Nanobody mutations at the Protocadherin-1 interface

An arginine projects from a helix in a cadherin domain of human Protocadherin-1, at a site that also includes proline-bearing loops and a run of acidic residues. This is the target for a nanobody. All structures and binding effects here are computer predictions, not measurements.

Target: ERPSYEAELSENSPIGHSVIQVKANDSDQGANAEIEYTFHQAPEVVRRLLRLDRNTGLITVQGPVDREDLSTLRFSVLAKDRGTNPKSARAQVVVTVKDMNDNAPTI

Starting nanobody: QVQLQESGGGLVQPGGSLRLSCAASGSISSIYEMGWYRQAPGKQRELVAAIFRRGRTYYADSVKGRFTISRDNAKNTVYLQMNSLKPEDTAVYYCTALDLLRDRSYWGQGTQVTVSS

Modelled complex:
């Protein structure tokens, strides 16, 4: 079974804004397991706009997005146990991009 | 497939102005966003300004009110007008383009901007 995360992001969110944190459980480790988080099957636009902290799984904004052509960011995160016999798990992430405020005219 | 040619960097005194240019050529019809990043020595690269295909702009808080990004569609060129320059604006400035169709980012070679008395 693959967990799924849903989040929202304003198209004008500031750099550094926290979007969501992905957290994997590793059943073959105790409280001291080291988990490495990386993007999996992430489009270049996702890798450019979002930063994934490899140690914590926190996803933050690192670039702006224009919702007109990009309303949803879909990608996976791979969580890998750094132990002696590493295993991995995937999670799907869907980020919905919301309009920035309504100052743009309709034409 | 996309080539970015930067120009306009140089040495300027605090309070001065510079205009950076980035000419794009090649298969540019699917470019979603063009922009400028900068990297100072010993610091991480940061986004400065961006302009999207439909003309919306973005500015980092550190440059709002001082920098203006614009585009000349006839020349396929993006400009960064930098006014009221401060020593902390000293960095290598890189032009970038994001192509959604080809799922690819392009980067220029960088142009040095130095602000010192």
């Amino acid at each position: 079974e693959r967990p799924s995360y849903e989040a929202e992001l304003s198209e004008n969110s500031p750099i550094g804004h926290s979007v969501i944190q992905v957290k994997a459980n590793d059943s073959d480790q105790g409280a001291n397991a080291e988990i490495e988080y990386t993007f999996h099957q992430a489009p270049e636009v996702v890798r450019r706009l979002l930063r994934l902290d490899r140690n914590t799984g926190l996803i933050t904004v690192q670039g702006p997005v224009d919702r007109e052509d990009l309303s949803t960011l879909r990608f996976s995160v791979l969580a890998k146990d750094r132990g002696t016999n590493p295993k991995s798990a995937r999670a799907q992430v869907v980020v919905t991009v919301k309009d920035m405020n309504d100052n743009a005219p309709t034409i | 497939q996309v080539q970015l040619q930067e120009s306009g960097g140089g040495l300027v005194q605090p309070g001065g102005s510079l205009r950076l240019s980035c000419a794009a050529s090649g298969s540019i019809s699917s470019i979603y966003e063009m922009g400028w990043y900068r990297q100072a020595p010993g610091k991480q690269r940061e986004l400065v300004a961006a302009i999207f295909r439909r003309g919306r702009t973005y500015y980092a808080d550190s440059v709002k009110g001082r920098f203006t990004i614009s585009r000349d569609n006839a020349k396929n060129t993006v400009y960064l007008q930098m006014n009221s320059l401060k020593p902390e604006d000293t960095a290598v400035y890189y032009c970038t383009a994001l192509d959604l169709l080809r799922d690819r980012s392009y980067w220029g070679q960088g142009t040095q901007v130095t602000v010192s008395s």

Numbering is sequential along each chain, with no antibody scheme. Mutations are always in the nanobody, and each variant is made from and compared with the incumbent, the best design so far.

1. Q: What does R54K/D103H do in CDR2 and CDR3? A: It is predicted to impair binding severely. R54 forms a salt bridge with target E68, and D103 hydrogen-bonds to the backbone of target E44. The variant has no reliable pose, so neither mutation can be singled out.

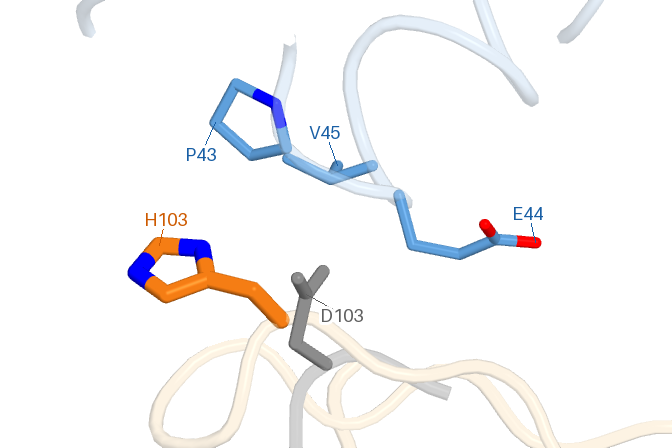
D103H near target P43, E44 and V45, with the old side chain gray, the new one orange and target residues blue. Only one of the repeated predictions is pictured each time, with dashes for its possible hydrogen bonds; the description keeps to bonds found in a majority of the models.

2. Q: How does E33D/R56I, in CDR1 and CDR2, fare? A: Predicted binding is about unchanged, so the incumbent stays. D33 keeps the salt bridge to target R48. I56 trades polar bonds with target E11, N12 and V65 for packing on P64, while a new bridge from R54 to target D66 may compensate.

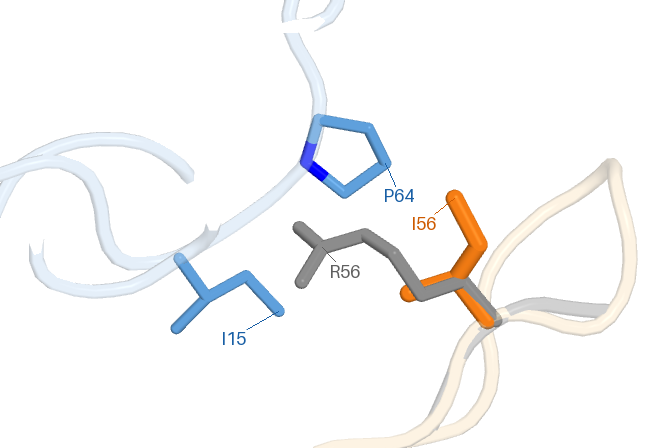
R56I near target I15 and P64, with the old binder laid onto the new pose.

3. Q: What about T96E/L100Y in CDR3? A: This variant is predicted to bind far more weakly. T96 hydrogen-bonds to target R48, and L100 rests on target V45. Both replacements are larger, but without a trustworthy pose, crowding is only a guess.

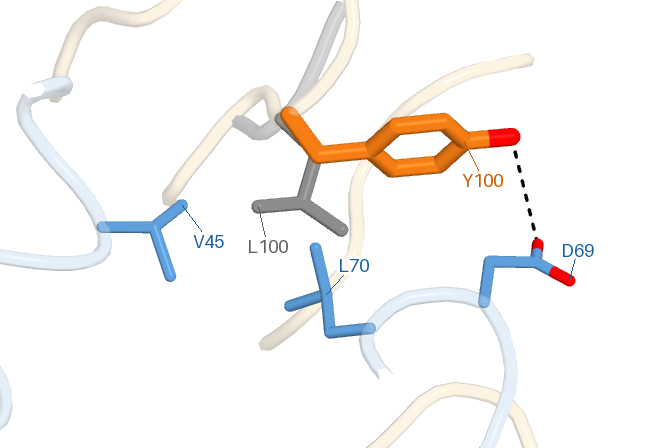
L100Y near target V45, D69 and L70.

4. Q: What follows from R54Q/L100G? A: The pair is predicted to weaken binding. Glutamine lacks the charge that pairs with target E68, and glycine has no side chain to lay on target V45. Either loss could matter, and the pose is too uncertain to tell.

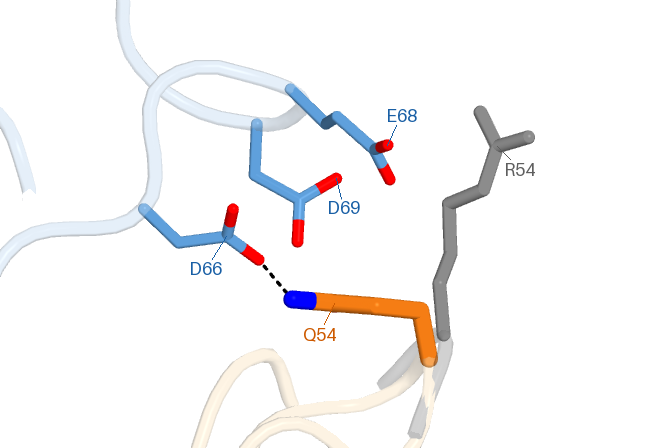
R54Q near target D66, E68 and D69.

5. Q: And T96E alone? A: It is predicted to leave binding much the same and is not kept. A salt bridge replaces the hydrogen bond to target R48, with no evident net benefit. This tolerance suggests that variant 3 suffers from L100Y or from the combination.

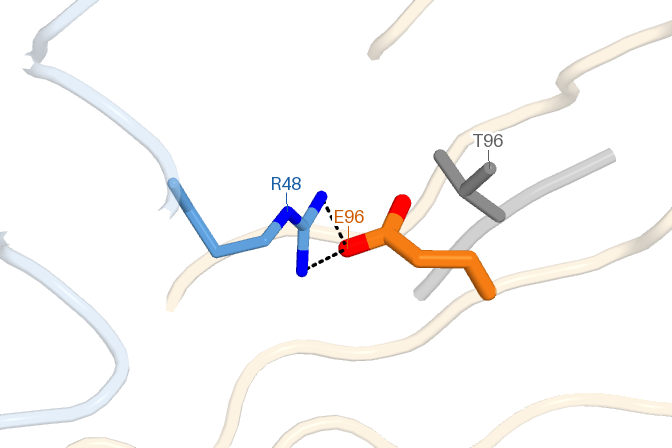
T96E beside target R48.

6. Q: What happens with Y32D/F52Y in CDR1 and CDR2? A: It is predicted to impair binding greatly. Y32 lies against target D66, D69 and L70, and F52 covers target P64, V65 and D66. Aspartate may be repelled by those acids, but no dependable pose emerges, and the added hydroxyl at 52 could also contribute.

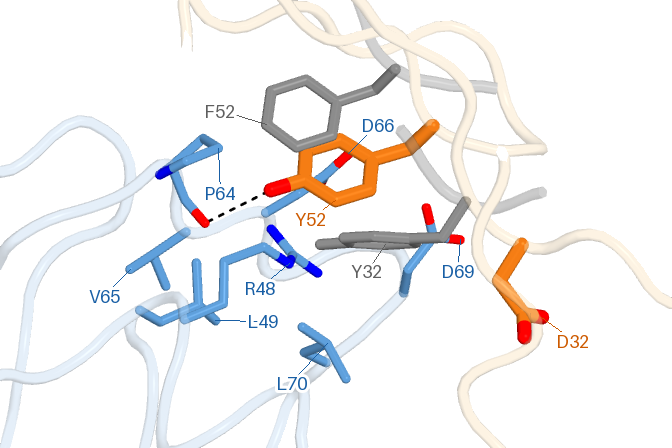
F52Y and Y32D near target R48, L49, P64, V65, D66, D69 and L70.

7. Q: Does R104N in CDR3 matter? A: Predicted binding hardly moves, and the incumbent stands. Both side chains only graze target E44, which probably explains why the charge is dispensable.

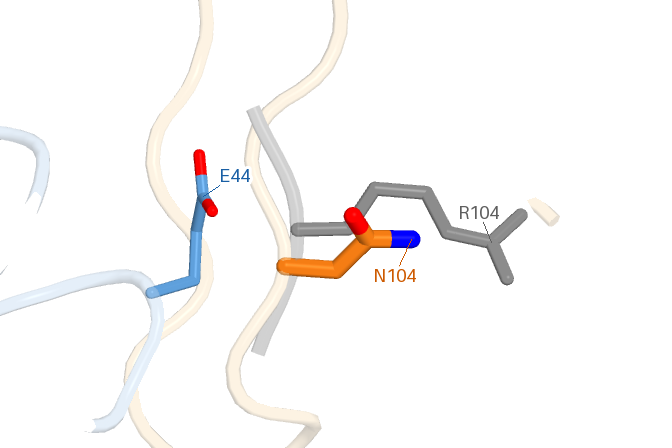
R104N near target E44.

8. Q: How does Y32W/T96S compare? A: It is predicted to bind about as well and is set aside. W32 keeps the tyrosine's packing, reaches target V45 and hydrogen-bonds to D69 instead of the D66 backbone. S96 loses the bond to target R48. The effects may cancel, or both may be small.

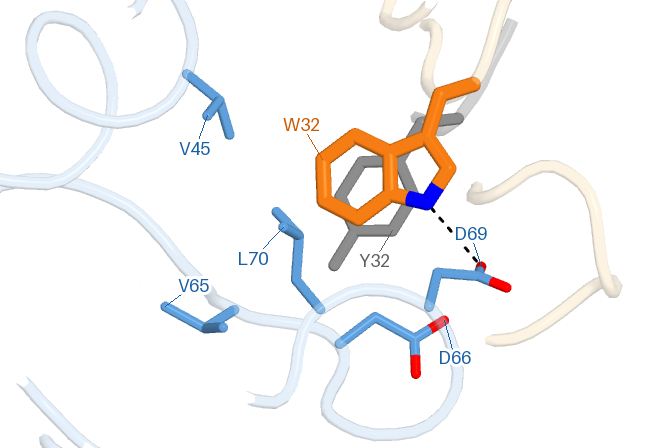
Y32W among target V45, V65, D66, D69 and L70.

9. Q: What does L98F do in CDR3? A: It is predicted to strengthen binding and becomes the incumbent. Leucine packs on V45 and R48 of the target helix, and phenylalanine extends this to E44, while D103 gains a bond to the target V45 backbone. The broad ring seems to cover the helix better, although Y32 and L100 lose some packing.

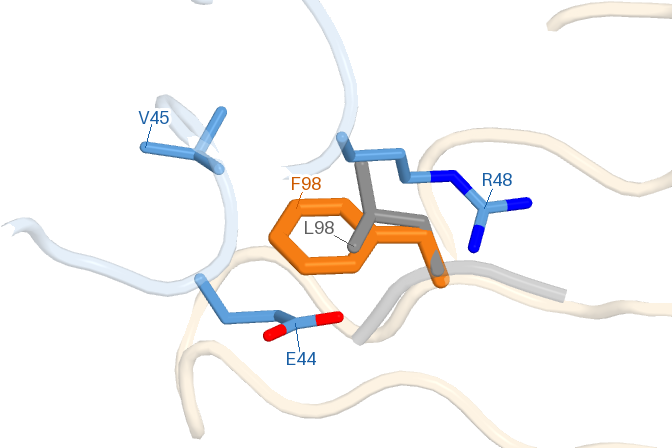
L98F against target E44, V45 and R48.

10. Q: What about Y58L in CDR2? A: This variant is predicted to bind more weakly. Leucine still touches target I15 and P64, while framework L47 shifts from P64 to I15. The contacts do not clearly explain the loss, though a flat ring may fit the proline better.

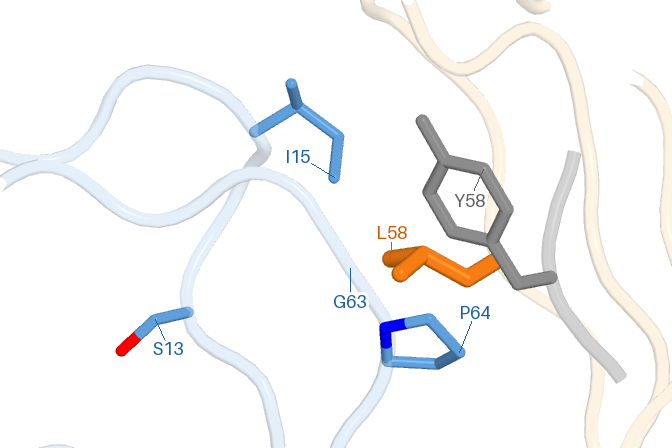
Y58L near target S13, I15, G63 and P64.

11. Q: How does I31F/S105A, in CDR1 and CDR3, fare? A: It is predicted to improve binding, and both mutations carry forward. Neither residue at 31 makes a lasting target contact, and alanine gives up serine's hydrogen bonds to target E44 and R48. The benefit may be indirect, since Y32 regains target L70 and R56 forms a salt bridge with target D66.

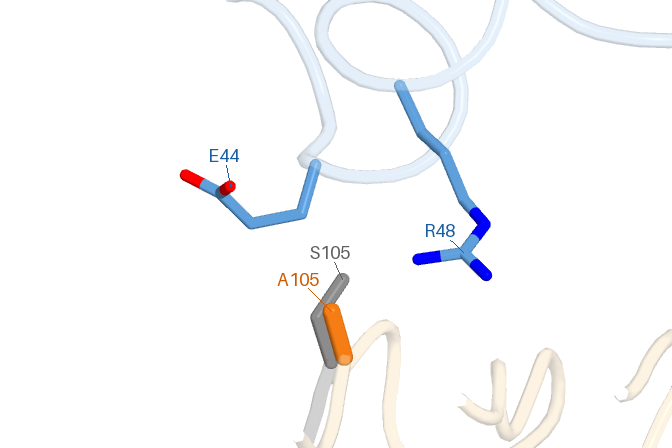
S105A near target E44 and R48.

12. Q: What comes of E33N/F98T? A: The pair is predicted to weaken binding sharply. It removes both the charge paired with target R48 and the ring covering the target helix. No credible pose remains to show which matters more.

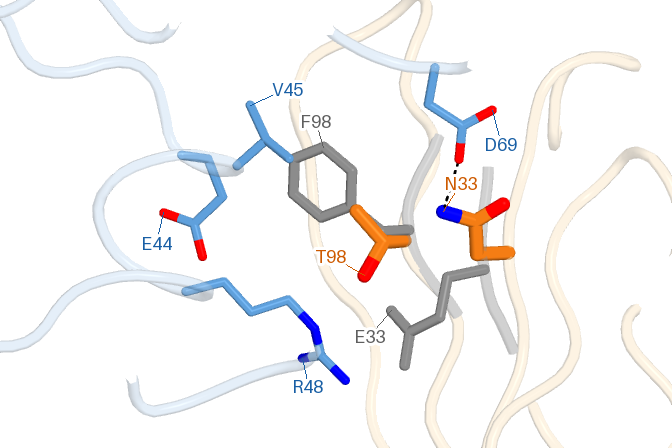
F98T and E33N near target E44, V45, R48 and D69.

13. Q: And F98L/A105H? A: It is predicted to impair binding. L98 holds only target V45, and although H105 packs on target R48 where alanine merely brushes it, T96 loses its bond to that arginine. Variant 9 suggests the missing ring is at least partly responsible.

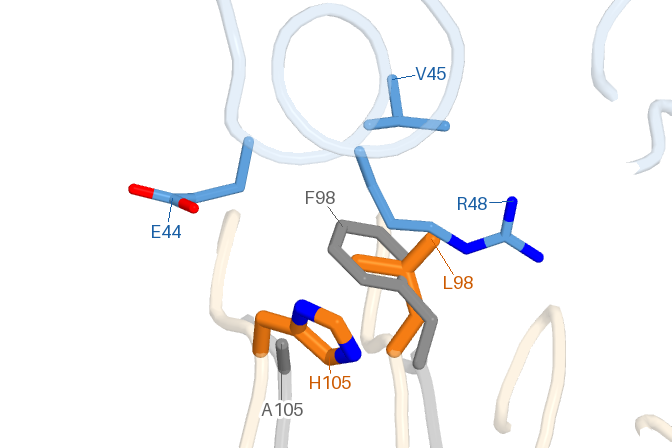
F98L and A105H beside target E44, V45 and R48.

14. Q: What does E33Y/Y58F do? A: The variant is predicted to bind more tightly and takes over as incumbent. Y33 gives up the salt bridge to target R48 and packs on P64, as A50 now does too. F58 adds target N12 and P14 to I15 and P64. Fuller nonpolar cover around P64 plausibly outweighs the lost bridge, though neither mutation can claim the credit alone.

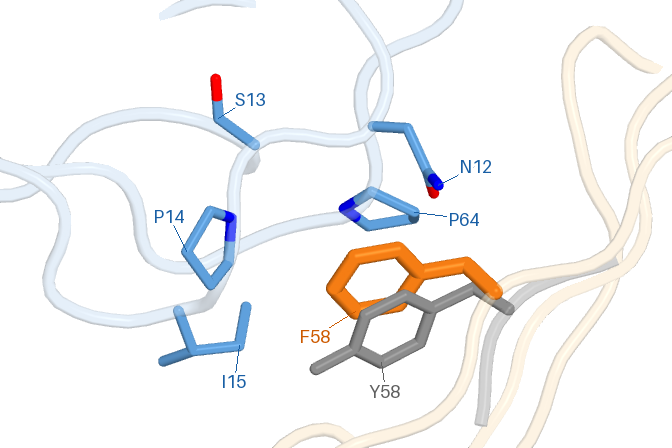
Y58F among target N12, S13, P14, I15 and P64.

15. Q: How does F98Q/L100I fare? A: It is predicted to bind much more weakly. Q98 keeps target V45 but loses E44 and R48, while I100 keeps target D69 and L70 but loses V45. New hydrogen bonds from Y33 and T96 to target R48 apparently cannot replace that packing.

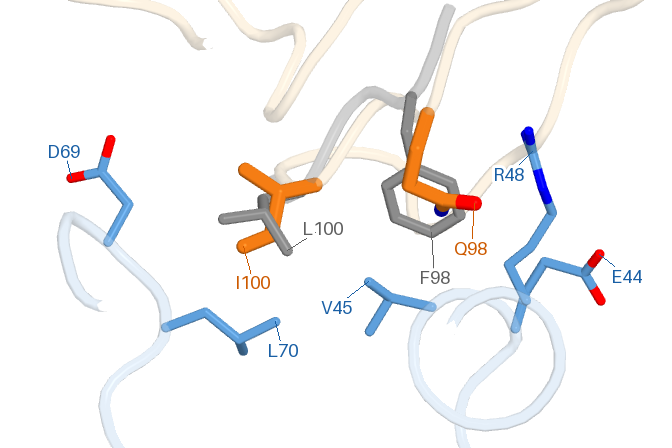
F98Q and L100I near target E44, V45, R48, D69 and L70.

16. Q: What happens with F52H? A: This mutation is predicted to weaken binding. Histidine stays on target D66 and hydrogen-bonds to D69 but leaves P64 and V65, and L47 loses target G63 and P64. The smaller, more polar ring seems a poorer match for this greasy patch.

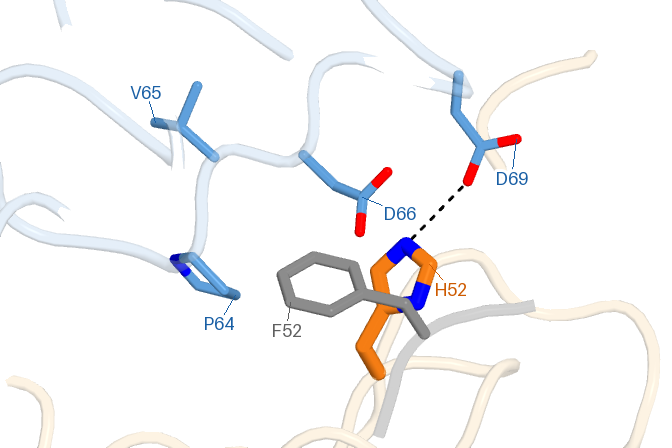
F52H near target P64, V65, D66 and D69.

17. Q: What about Y33S? A: It is predicted to impair binding. Serine makes no steady target contact, so Y33's packing on target P64 disappears, along with A50's. T96 regains its bond to target R48, but the ring appears to be worth more.

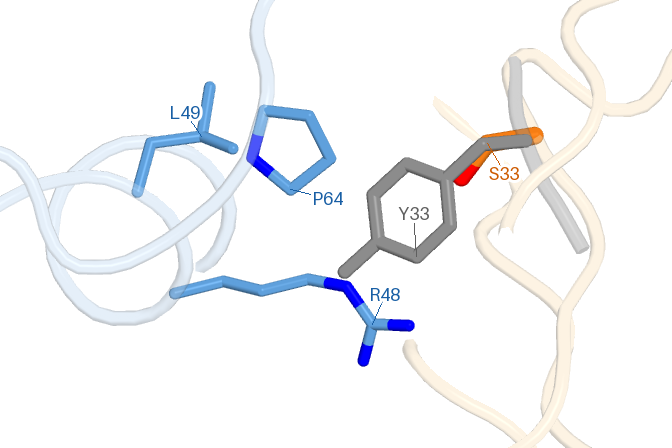
Y33S near target R48, L49 and P64.

18. Q: What follows from F58Y/F98L? A: Restoring these starting residues is predicted to weaken binding. Y58 keeps only target P64, losing N12, P14 and I15, and L98 exchanges target E44 for L49. Both changes may contribute.

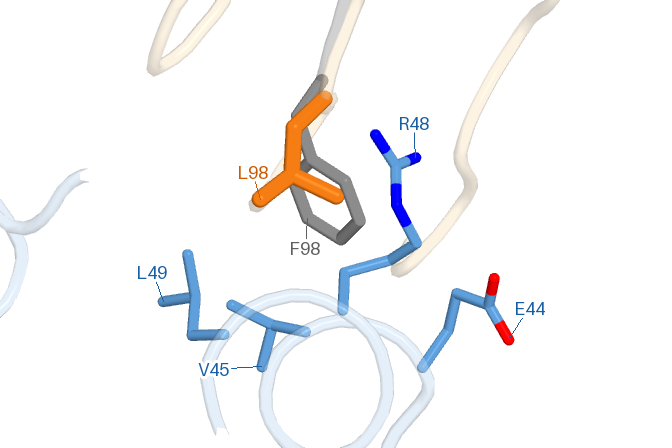
F98L beside target E44, V45, R48 and L49.

19. Q: How does D103S/A105L compare? A: It is predicted to bind far more weakly. D103 packs on target P43 and E44 and bonds to the E44 and V45 backbone, whereas A105 only skims the helix. Lost anchoring or added bulk could be responsible, but the pose is unresolved.

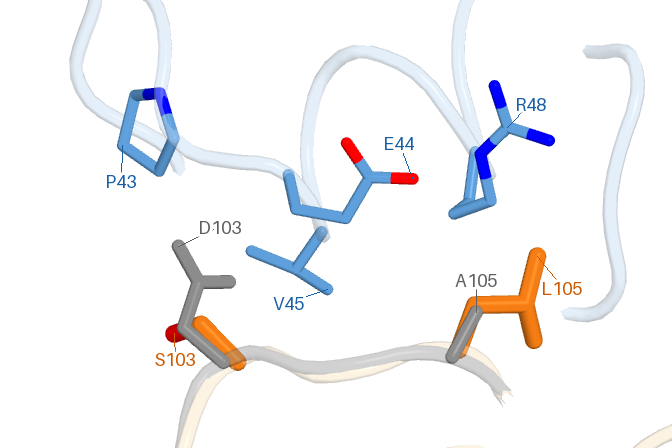
D103S and A105L near target P43, E44, V45 and R48, with the variant laid onto the earlier design's pose.

The best design is variant 14, carrying I31F/E33Y/Y58F/L98F/S105A. It has a confidently modelled interface and is predicted to bind far more tightly than the start.

Final nanobody: QVQLQESGGGLVQPGGSLRLSCAASGSISSFYYMGWYRQAPGKQRELVAAIFRRGRTFYADSVKGRFTISRDNAKNTVYLQMNSLKPEDTAVYYCTAFDLLRDRAYWGQGTQVTVSS

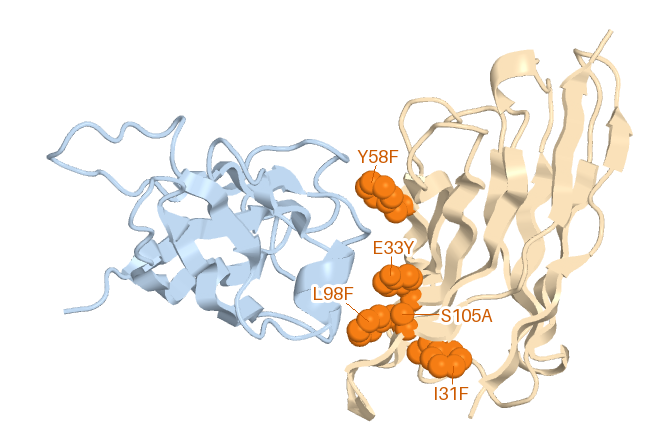
The whole final complex, with the target pale blue, the binder pale orange and side chains that differ from the start as orange spheres.

The predictions favor aromatic cover on two parts of this target. Around target P64, they favor Y33, F52 and F58, supported by L47 and A50. On the helix bearing target V45 and R48, they favor F98. Smaller replacements for these rings are best avoided, and extra polar bonds to R48 bring no clear gain.

The favored design also meets the target's acidic D66, E68 and D69 with R56, R54 and R53, keeps an aromatic at 32 and leucine at 100 near target L70, and anchors the start of the helix with D103. Support for these is less direct, since none is mutated alone and R56 appears replaceable in the starting design. Still, every variant that alters R54, L100 or D103, or puts an acid at 32, is predicted to bind more weakly, so the predictions favor preserving those features.